The site on this target, a putative phosphatase from Thermotogae that resembles the C-terminal domain of histone macroH2A1, poses a problem of mixed chemistry. It is built mostly from loops, in which aromatic rings, prolines and isoleucines lie among polar side chains and backbone groups. A binder has to cover the greasy surfaces while compensating any polar group that it takes away from water.

Target sequence: MGTFETIGSVKVGDVEIRFIVGDITKLDVDAIVNAANSYLQHGGGVAGAISRAGGPEIQKESDEYVRKNGPVPPGGVAVTGAGNLKAKYIIHTVGPIGDKEGNDEIMKKAFENIFSKADELAINSVAIPFVGTGIFGYPLENFIKVCVDETLKFFSNYKGPIKLVVFCDIDSSKVRKLLHSFENSSEHLKQR

The starting design was a 64-residue minibinder: EEEEAIRELRAEINDLEKYLKEFPGDKNPEMRKILEEEFRDLKELLRKLERRHRRRRRGRRRRR

Predicted starting complex, target first:
């Protein structure tokens, strides 16, 4: 669907963390993160939605990236333009597959690279889907813990251009669970 | 639904298989190893999802 709903927000340092239920391709942000595979073929899930909504240039640039640089390793990122989407960039990241040891470290690296790349690109806002929790089978509880830990780690003393991080999914129960986890952690930070 | 997730996962596995056939593993053996592990992981996920789906279809038929 073409609609979205903000269900809450918290602050980490000077950065707003906003929680949106809806279609990430409709968001007016500087960069959208794609839940990509290593060879950047955007067929299904969020990747398919981004490719369909953004038009053929995203896939063309993805193919050129892989031709020139090779596939993106787990936890890595690649940047393309955003085609017809409102965003300026797509940050493609490769998350974990399944529920096995080491996958939390892959997800940790993905968040580190997403945030570092967004900072490097000097963007003000980035929207992030629930990477790996769809057909790739990464458990939601693991995603939430890593997401909260890495977001707090990166932004608590952050001084760069990023002002807004959006976490977005069409499944409202996922977004509500993440929001509640941030709210509990943000309350501890307020007591400092 | 589960049927759509199975179709998407099969498509992903097929696409990766095609990519692997043409991937120059001689030039980048570490990345080849990573892609082969991803291929195995995706196939394992598909097997689990297919097994769960078959159980639900059997249960649904008994109720009818």
């Amino acid at each position: 669907m073409g609609t979205f709903e903000t269900i809450g927000s918290v602050k980490v340092g000077d950065v707003e963390i906003r929680f949106i239920v809806g279609d990430i391709t409709k968001l007016d942000v500087d960069a959208i993160v794609n839940a990509a595979n290593s060879y950047l073929q955007h067929g299904g899930g969020v990747a398919g939605a981004i490719s369909r909504a953004g038009g053929p240039e995203i896939q063309k640039e993805s193919d050129e990236y892989v031709r020139k640089n090779g596939p993106v390793p787990p936890g890595g990122v690649a940047v393309t333009g955003a085609g017809n989407l409102k965003a300026k960039y797509i940050i493609h990241t490769v998350g974990p597959i399944g529920d096995k040891e080491g996958n939390d470290e892959i997800m940790k690296k993905a968040f580190e690279n997403i945030f570092s790349k967004a900072d490097e690109l000097a963007i003000n806002s980035v929207a992030i889907p629930f990477v790996g929790t769809g057909i790739f089978g990464y458990p939601l509880e693991n995603f939430i813990k890593v997401c909260v830990d890495e977001t707090l780690k990166f932004f608590s003393n952050y001084k760069g251009p990023i002002k807004l991080v959006v976490f977005c999914d069409i499944d409202s129960s996922k977004v509500r669970k993440l929001l509640h986890s941030f709210e509990n952690s943000s309350e501890h930070l307020k007591q400092r | 639904e589960e049927e759509e997730a199975i179709r998407e996962l099969r498509a992903e596995i097929n696409d990766l298989e095609k990519y692997l056939k043409e991937f120059p593993g001689d030039k980048n053996p570490e990345m080849r190893k990573i892609l082969e592990e991803e291929f195995r992981d995706l196939k394992e996920l598909l097997r689990k999802l297919e097994r769960r789906h078959r159980r639900r279809r059997r249960g649904r038929r008994r109720r009818r």

All structures and outcomes here were computed rather than measured, and real binding may differ.

Two binder helices formed the starting interface. Helix 1 ran from target I135 and F136 past N37 to Y39, while helix 2 reached from target P71 past S38 and I97 to K100 and F136. Each variant was made from the best design so far, called the parent, and compared with it.

## Variant 1: E12K

The E12K variant was predicted to be a far worse binder of the target than the parent. Binder E12, on helix 1, had hydrogen-bonded to target N37 and Y39 and rested against F136. Lysine reverses the charge and replaces a hydrogen-bond acceptor with a longer donor, which plausibly did not suit this spot. The variant could not be placed reliably on the target, so there were no new contacts to inspect, and it was dropped.

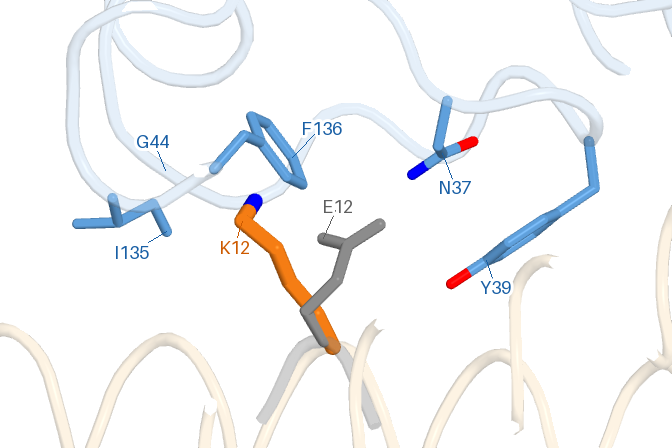
E12K is shown near target N37, Y39, I135 and F136, with the old side chain in gray, the new one in orange and target residues in blue. These views use one predicted model apiece and draw its polar contacts as dashes; the text goes by what most predictions agree on, which may be fewer bonds.

## Variant 2: E12L/L45D

Versus the parent, E12L/L45D was expected to be much the weaker binder. Leucine could not supply the side-chain hydrogen bonds of binder E12, and aspartate put a charge on helix 2 where L45 had lain against target F136 and G137. No trustworthy binding geometry emerged. Either mutation could have been responsible, and neither was kept.

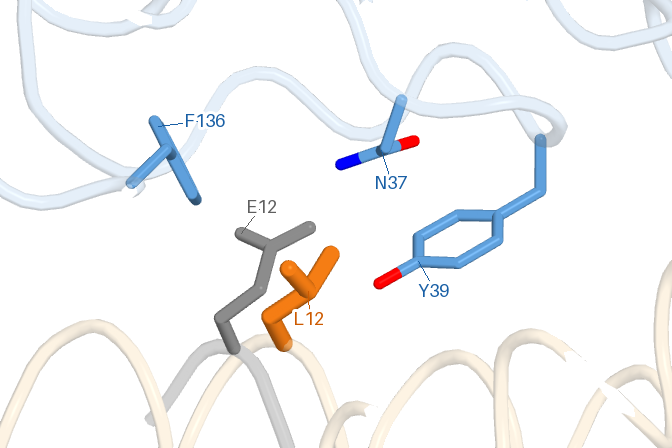
E12L is shown with target N37, Y39 and F136.

## Variant 3: L9Y/L45F

L9Y/L45F yielded a binder modelled to grip the target far less firmly than the parent did. Binder L9, on helix 1, had only grazed target I135, whereas L45 had contacted target F136 and G137. Both replacements were bulkier, more rigid aromatics, so crowding against this loop is a reasonable guess. Without a dependable complex or either single mutation, the cause remained open, and the parent stayed.

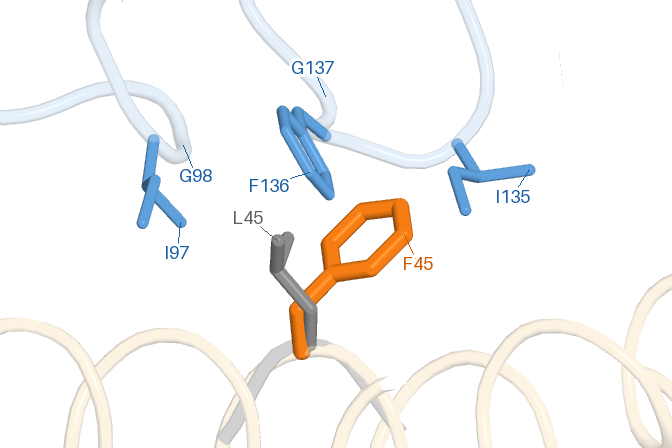
L45F, with the variant laid onto the parent's pose, is shown beside target I97, G98, I135, F136 and G137.

## Variant 4: E8K/Y19V

Against this target, E8K/Y19V was computed to be a far worse binder than the parent. On helix 1, E8 had touched target I135, and Y19 had spread across target Y39, V66 and P71. Valine is probably too short to span that patch and is less comfortable in a helix, while lysine reversed the charge at position 8. The variant's placement was too uncertain to show what either residue did, and the pair was discarded.

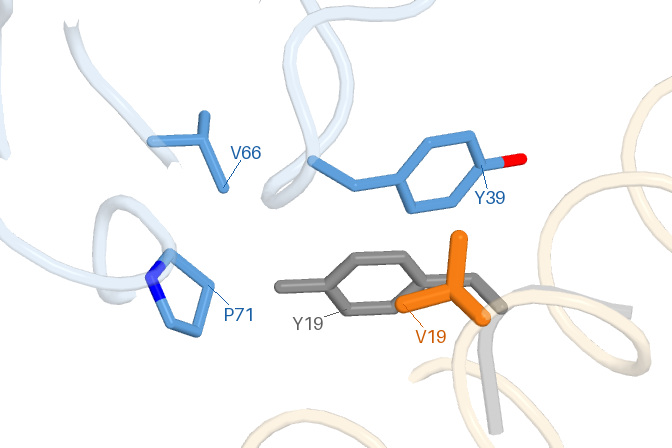
Y19V is shown with target Y39, V66 and P71.

## Variant 5: L45Q

Compared with the parent, L45Q was predicted to be the stronger binder. Leucine on helix 2 had packed against target F136 and G137; glutamine kept the F136 contact and touched G98 in place of G137. Its methylenes can still lean on an aromatic ring, while its amide may sit more comfortably than a leucine tip near the exposed backbone of a glycine. No new hydrogen bond appeared, so that explanation is tentative. This variant became the parent.

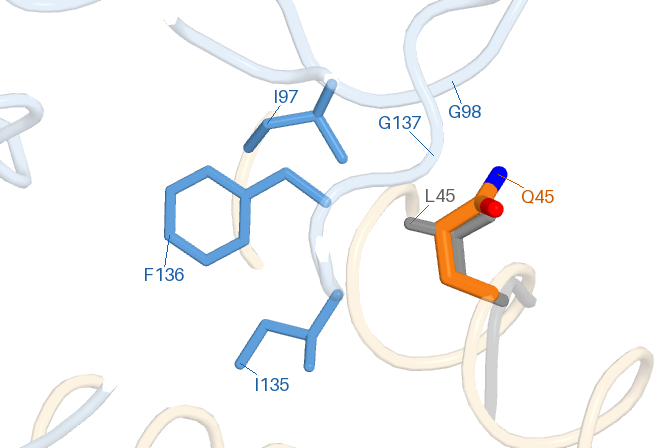
L45Q is shown among target I97, G98, I135, F136 and G137.

## Variant 6: E12I/L42Q

E12I/L42Q gave a binder expected to hold the target much less firmly than its parent. In that parent, binder E12 hydrogen-bonded to target N37 and made a backbone hydrogen bond with Y39, while L42 on helix 2 covered target I97 and F136. The mutations thus put a hydrocarbon at a polar contact and an amide at a hydrophobic one. Either mismatch might explain why no convincing complex formed, and both mutations were left behind.

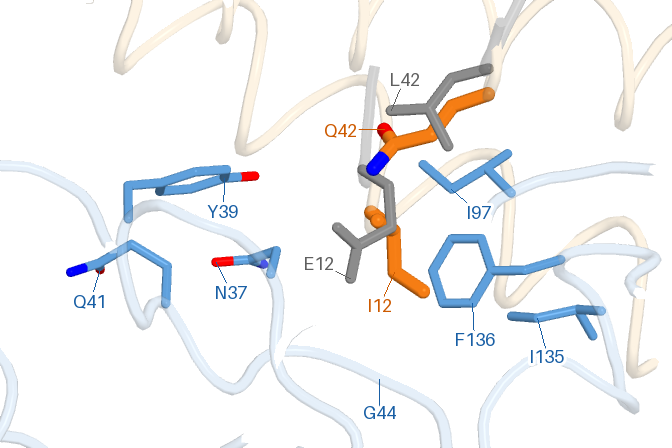
E12I and L42Q are shown with target residues including N37, Y39, I97 and F136.

## Variant 7: D41A

The D41A variant was modelled as about as good a binder as the parent. Binder D41, on helix 2, had contacted target I97 and formed a salt bridge with K100. Alanine retained only the I97 contact, and the bridge from binder E37 to target K100 disappeared as well. These ion pairs apparently contributed little, as often happens when water competes for the charges. With no gain from the change, D41 was retained.

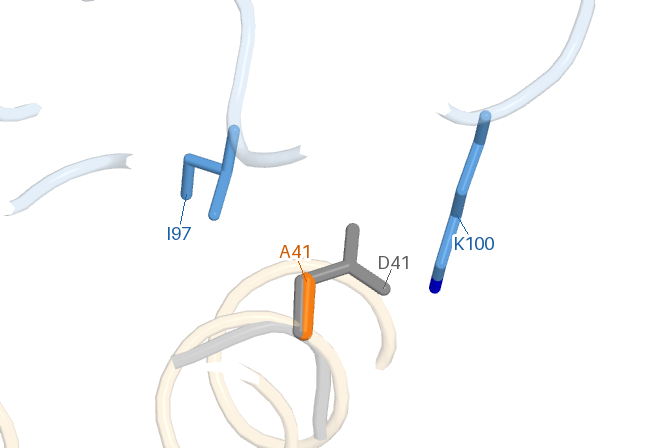
D41A is shown beside target I97 and K100.

## Variant 8: E12Q

Versus the parent, E12Q was predicted to be the weaker binder. Glutamine preserved the backbone hydrogen bond with target Y39 but lost the hydrogen bond to N37 and the packing against F136. Because glutamine is nearly the same size and shape as glutamate, this points to the carboxylate itself, with its charge and paired acceptor oxygens, as the useful feature. That reading also fits the larger losses in variants carrying lysine, leucine or isoleucine here. E12 stayed.

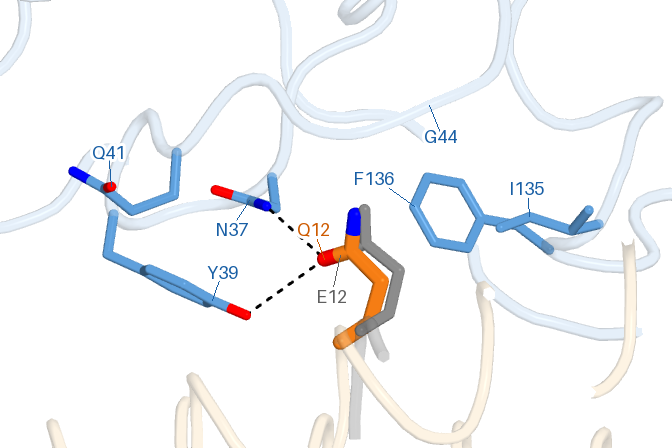
E12Q is shown with target residues including N37, Y39 and F136.

## Variant 9: E38L

E38L produced a binder computed to grip the target far less firmly than the parent. Binder E38, in helix 2, had hydrogen-bonded to target S38 while lying against I97. Leucine still touched I97 and also reached target P74, but the hydrogen bond was gone. The added hydrophobic contact seemingly could not compensate for depriving the serine of its partner, and the mutation was rejected.

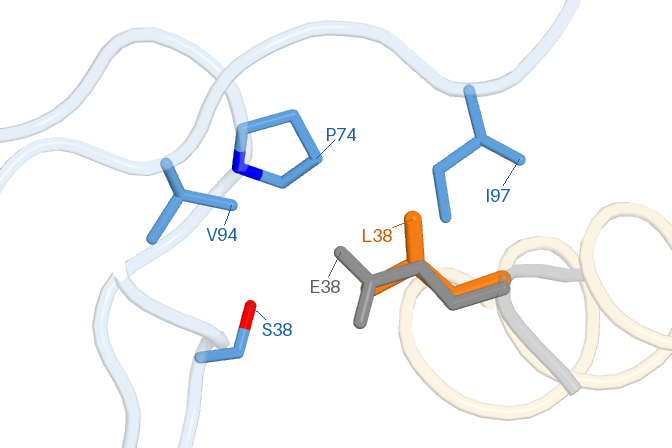
E38L is shown with target S38, P74, V94 and I97.

## Variant 10: E1S/M31H

The E1S/M31H variant was predicted to bind the target better than the parent. Binder M31, on helix 2, had simply rested on target P71. Histidine kept that contact, added one with G70 and hydrogen-bonded to the backbone of N69. An imidazole suits such a loop because it offers both a flat face and a polar edge. Binder residue 1 had no persistent target contact before or after, making M31H the likelier contributor, although it was never tested alone.

The interface also shifted elsewhere. Binder I34 gained contacts with target P71 and P73, and binder L35 with target Y39. Meanwhile target Y39 lost its backbone hydrogen bond with binder E12 and its contact with D15, and binder F23 left target P71. Both mutations were carried forward in the new parent.

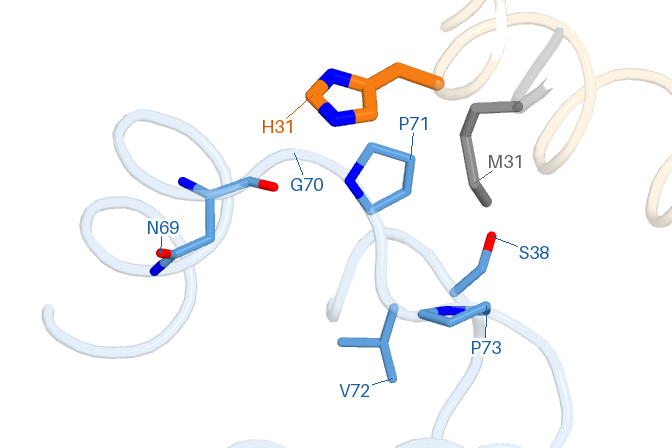
M31H is shown with target S38 and the stretch from N69 to P73.

## Variant 11: L16S

Set against the parent, L16S was expected to be a roughly equal binder. Like leucine, serine at this helix 1 position touched target Y39 and made a backbone hydrogen bond with it. A main-chain interaction need not depend on the side chain, which may explain why the leucine's bulk was dispensable. The parent was kept.

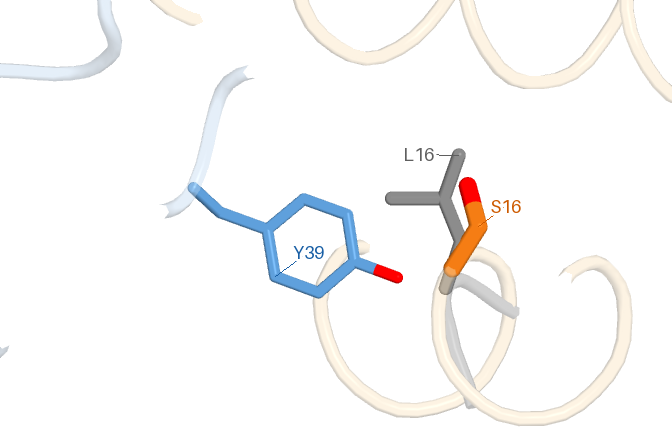
L16S is shown next to target Y39.

## Variant 12: I13V/L20I

I13V/L20I yielded a binder modelled to grip the target about as firmly as the parent. Neither helix 1 position made lasting contact with the target before or after, and both replacements preserved aliphatic character. Binder L9 picked up a contact with target I135, without evident benefit. The mutations were not adopted.

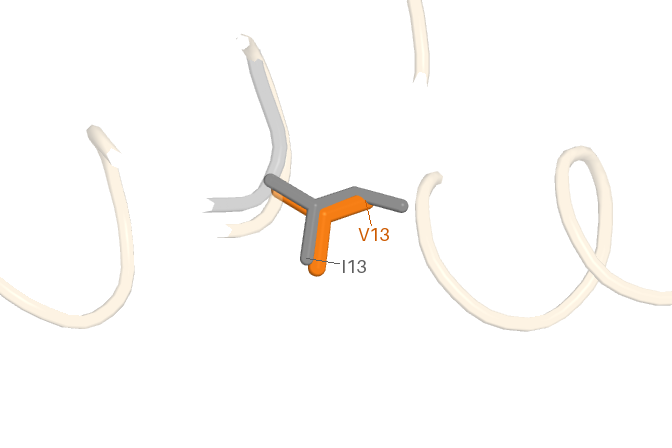
I13V is shown with no target residue close enough to be drawn.

## Variant 13: A5Q/F23Y

The A5Q/F23Y variant was computed to be about as good a binder as the parent. On helix 1, A5 had scarcely reached target I135, and the longer glutamine packed against it. Binder residue 23, in a loop, had no steady hold on the target as either phenylalanine or tyrosine. Extra contact at the edge of the site appeared to bring little, and the parent remained.

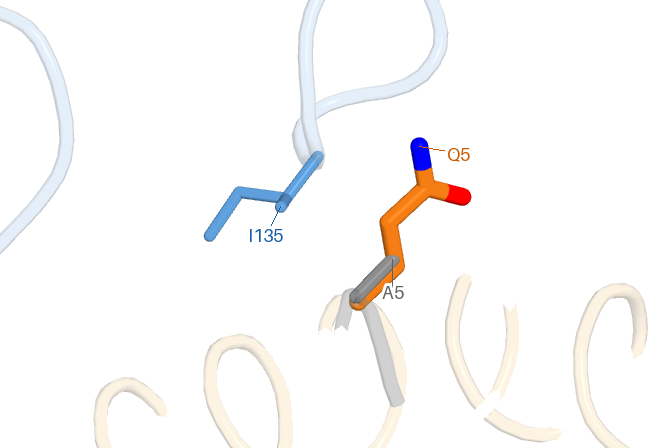
A5Q is shown beside target I135.

## Variant 14: L16S/K27G

Versus the parent, L16S/K27G was predicted to bind about equally well. Binder S16 again maintained the packing and backbone hydrogen bond with target Y39, while loop position 27 made no consistent target contact as lysine or glycine. This agreed with the result for L16S alone and suggested that the binder loop tolerated a more flexible residue. Neither change was kept.

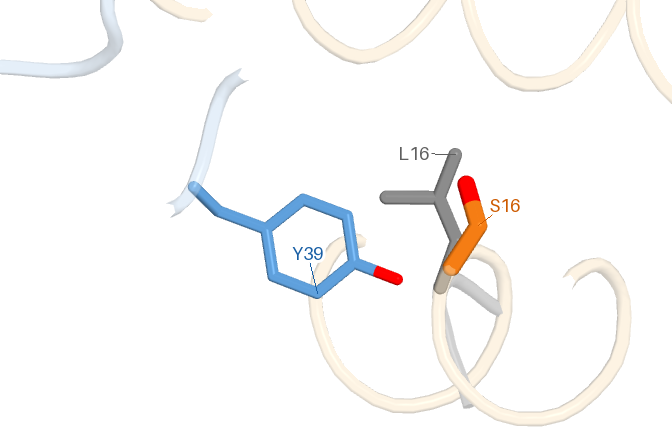
L16S, from the L16S/K27G variant, is shown with target Y39.

## Variant 15: E38N

E38N gave a binder expected to hold the target less firmly than the parent. In this parent, binder E38 hydrogen-bonded to both the side chain and the backbone of target S38, and packed against S38 and I97. Asparagine kept the side-chain hydrogen bond and the I97 contact, but lost the backbone bond and the packing on S38, probably because it is shorter. The penalty was milder than that of leucine in an earlier parent, consistent with a polar group doing part of the job. E38 was retained.

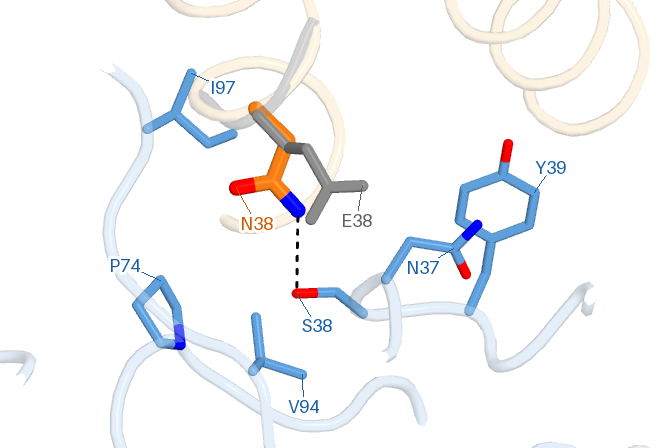
E38N is shown with target residues including S38, P74, V94 and I97.

## The final design and the target's preferences

The best design was variant 10, which carried E1S/M31H/L45Q and was predicted to bind far better than the starting design.

Final sequence: SEEEAIRELRAEINDLEKYLKEFPGDKNPEHRKILEEEFRDLKEQLRKLERRHRRRRRGRRRRR

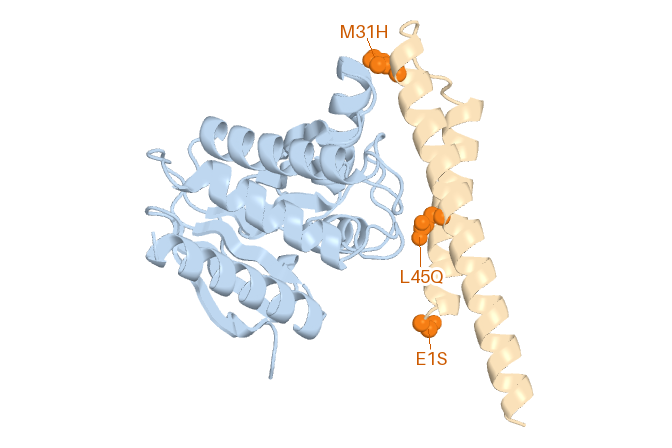
The final complex is shown with the target in pale blue, the binder in pale orange and the side chains changed by E1S/M31H/L45Q as orange spheres.

The predictions favor glutamates at binder positions 12 and 38, hydrogen-bonding to target N37 and S38 respectively. They also favor glutamine over leucine at 45, beside target F136, and probably histidine at 31, against the target loop from N69 to P71. Around these polar residues, binder Y19, I34, L35 and L42 covered target Y39, P71, P73, I97 and F136. Sizeable aromatic or aliphatic side chains seem prudent there, although none was tested by a single mutation.

The salt bridges to target K100, the bulk of binder residue 16 and the changes tried at 5, 13, 20, 23 and 27 made little predicted difference. The clearest things to avoid are neutralizing or reversing the charge at 12 and replacing the glutamate at 38 with a hydrophobic or shorter, neutral residue. The combinations L9Y/L45F and E8K/Y19V were also strongly disfavored, though the evidence applies only to each pair as a whole.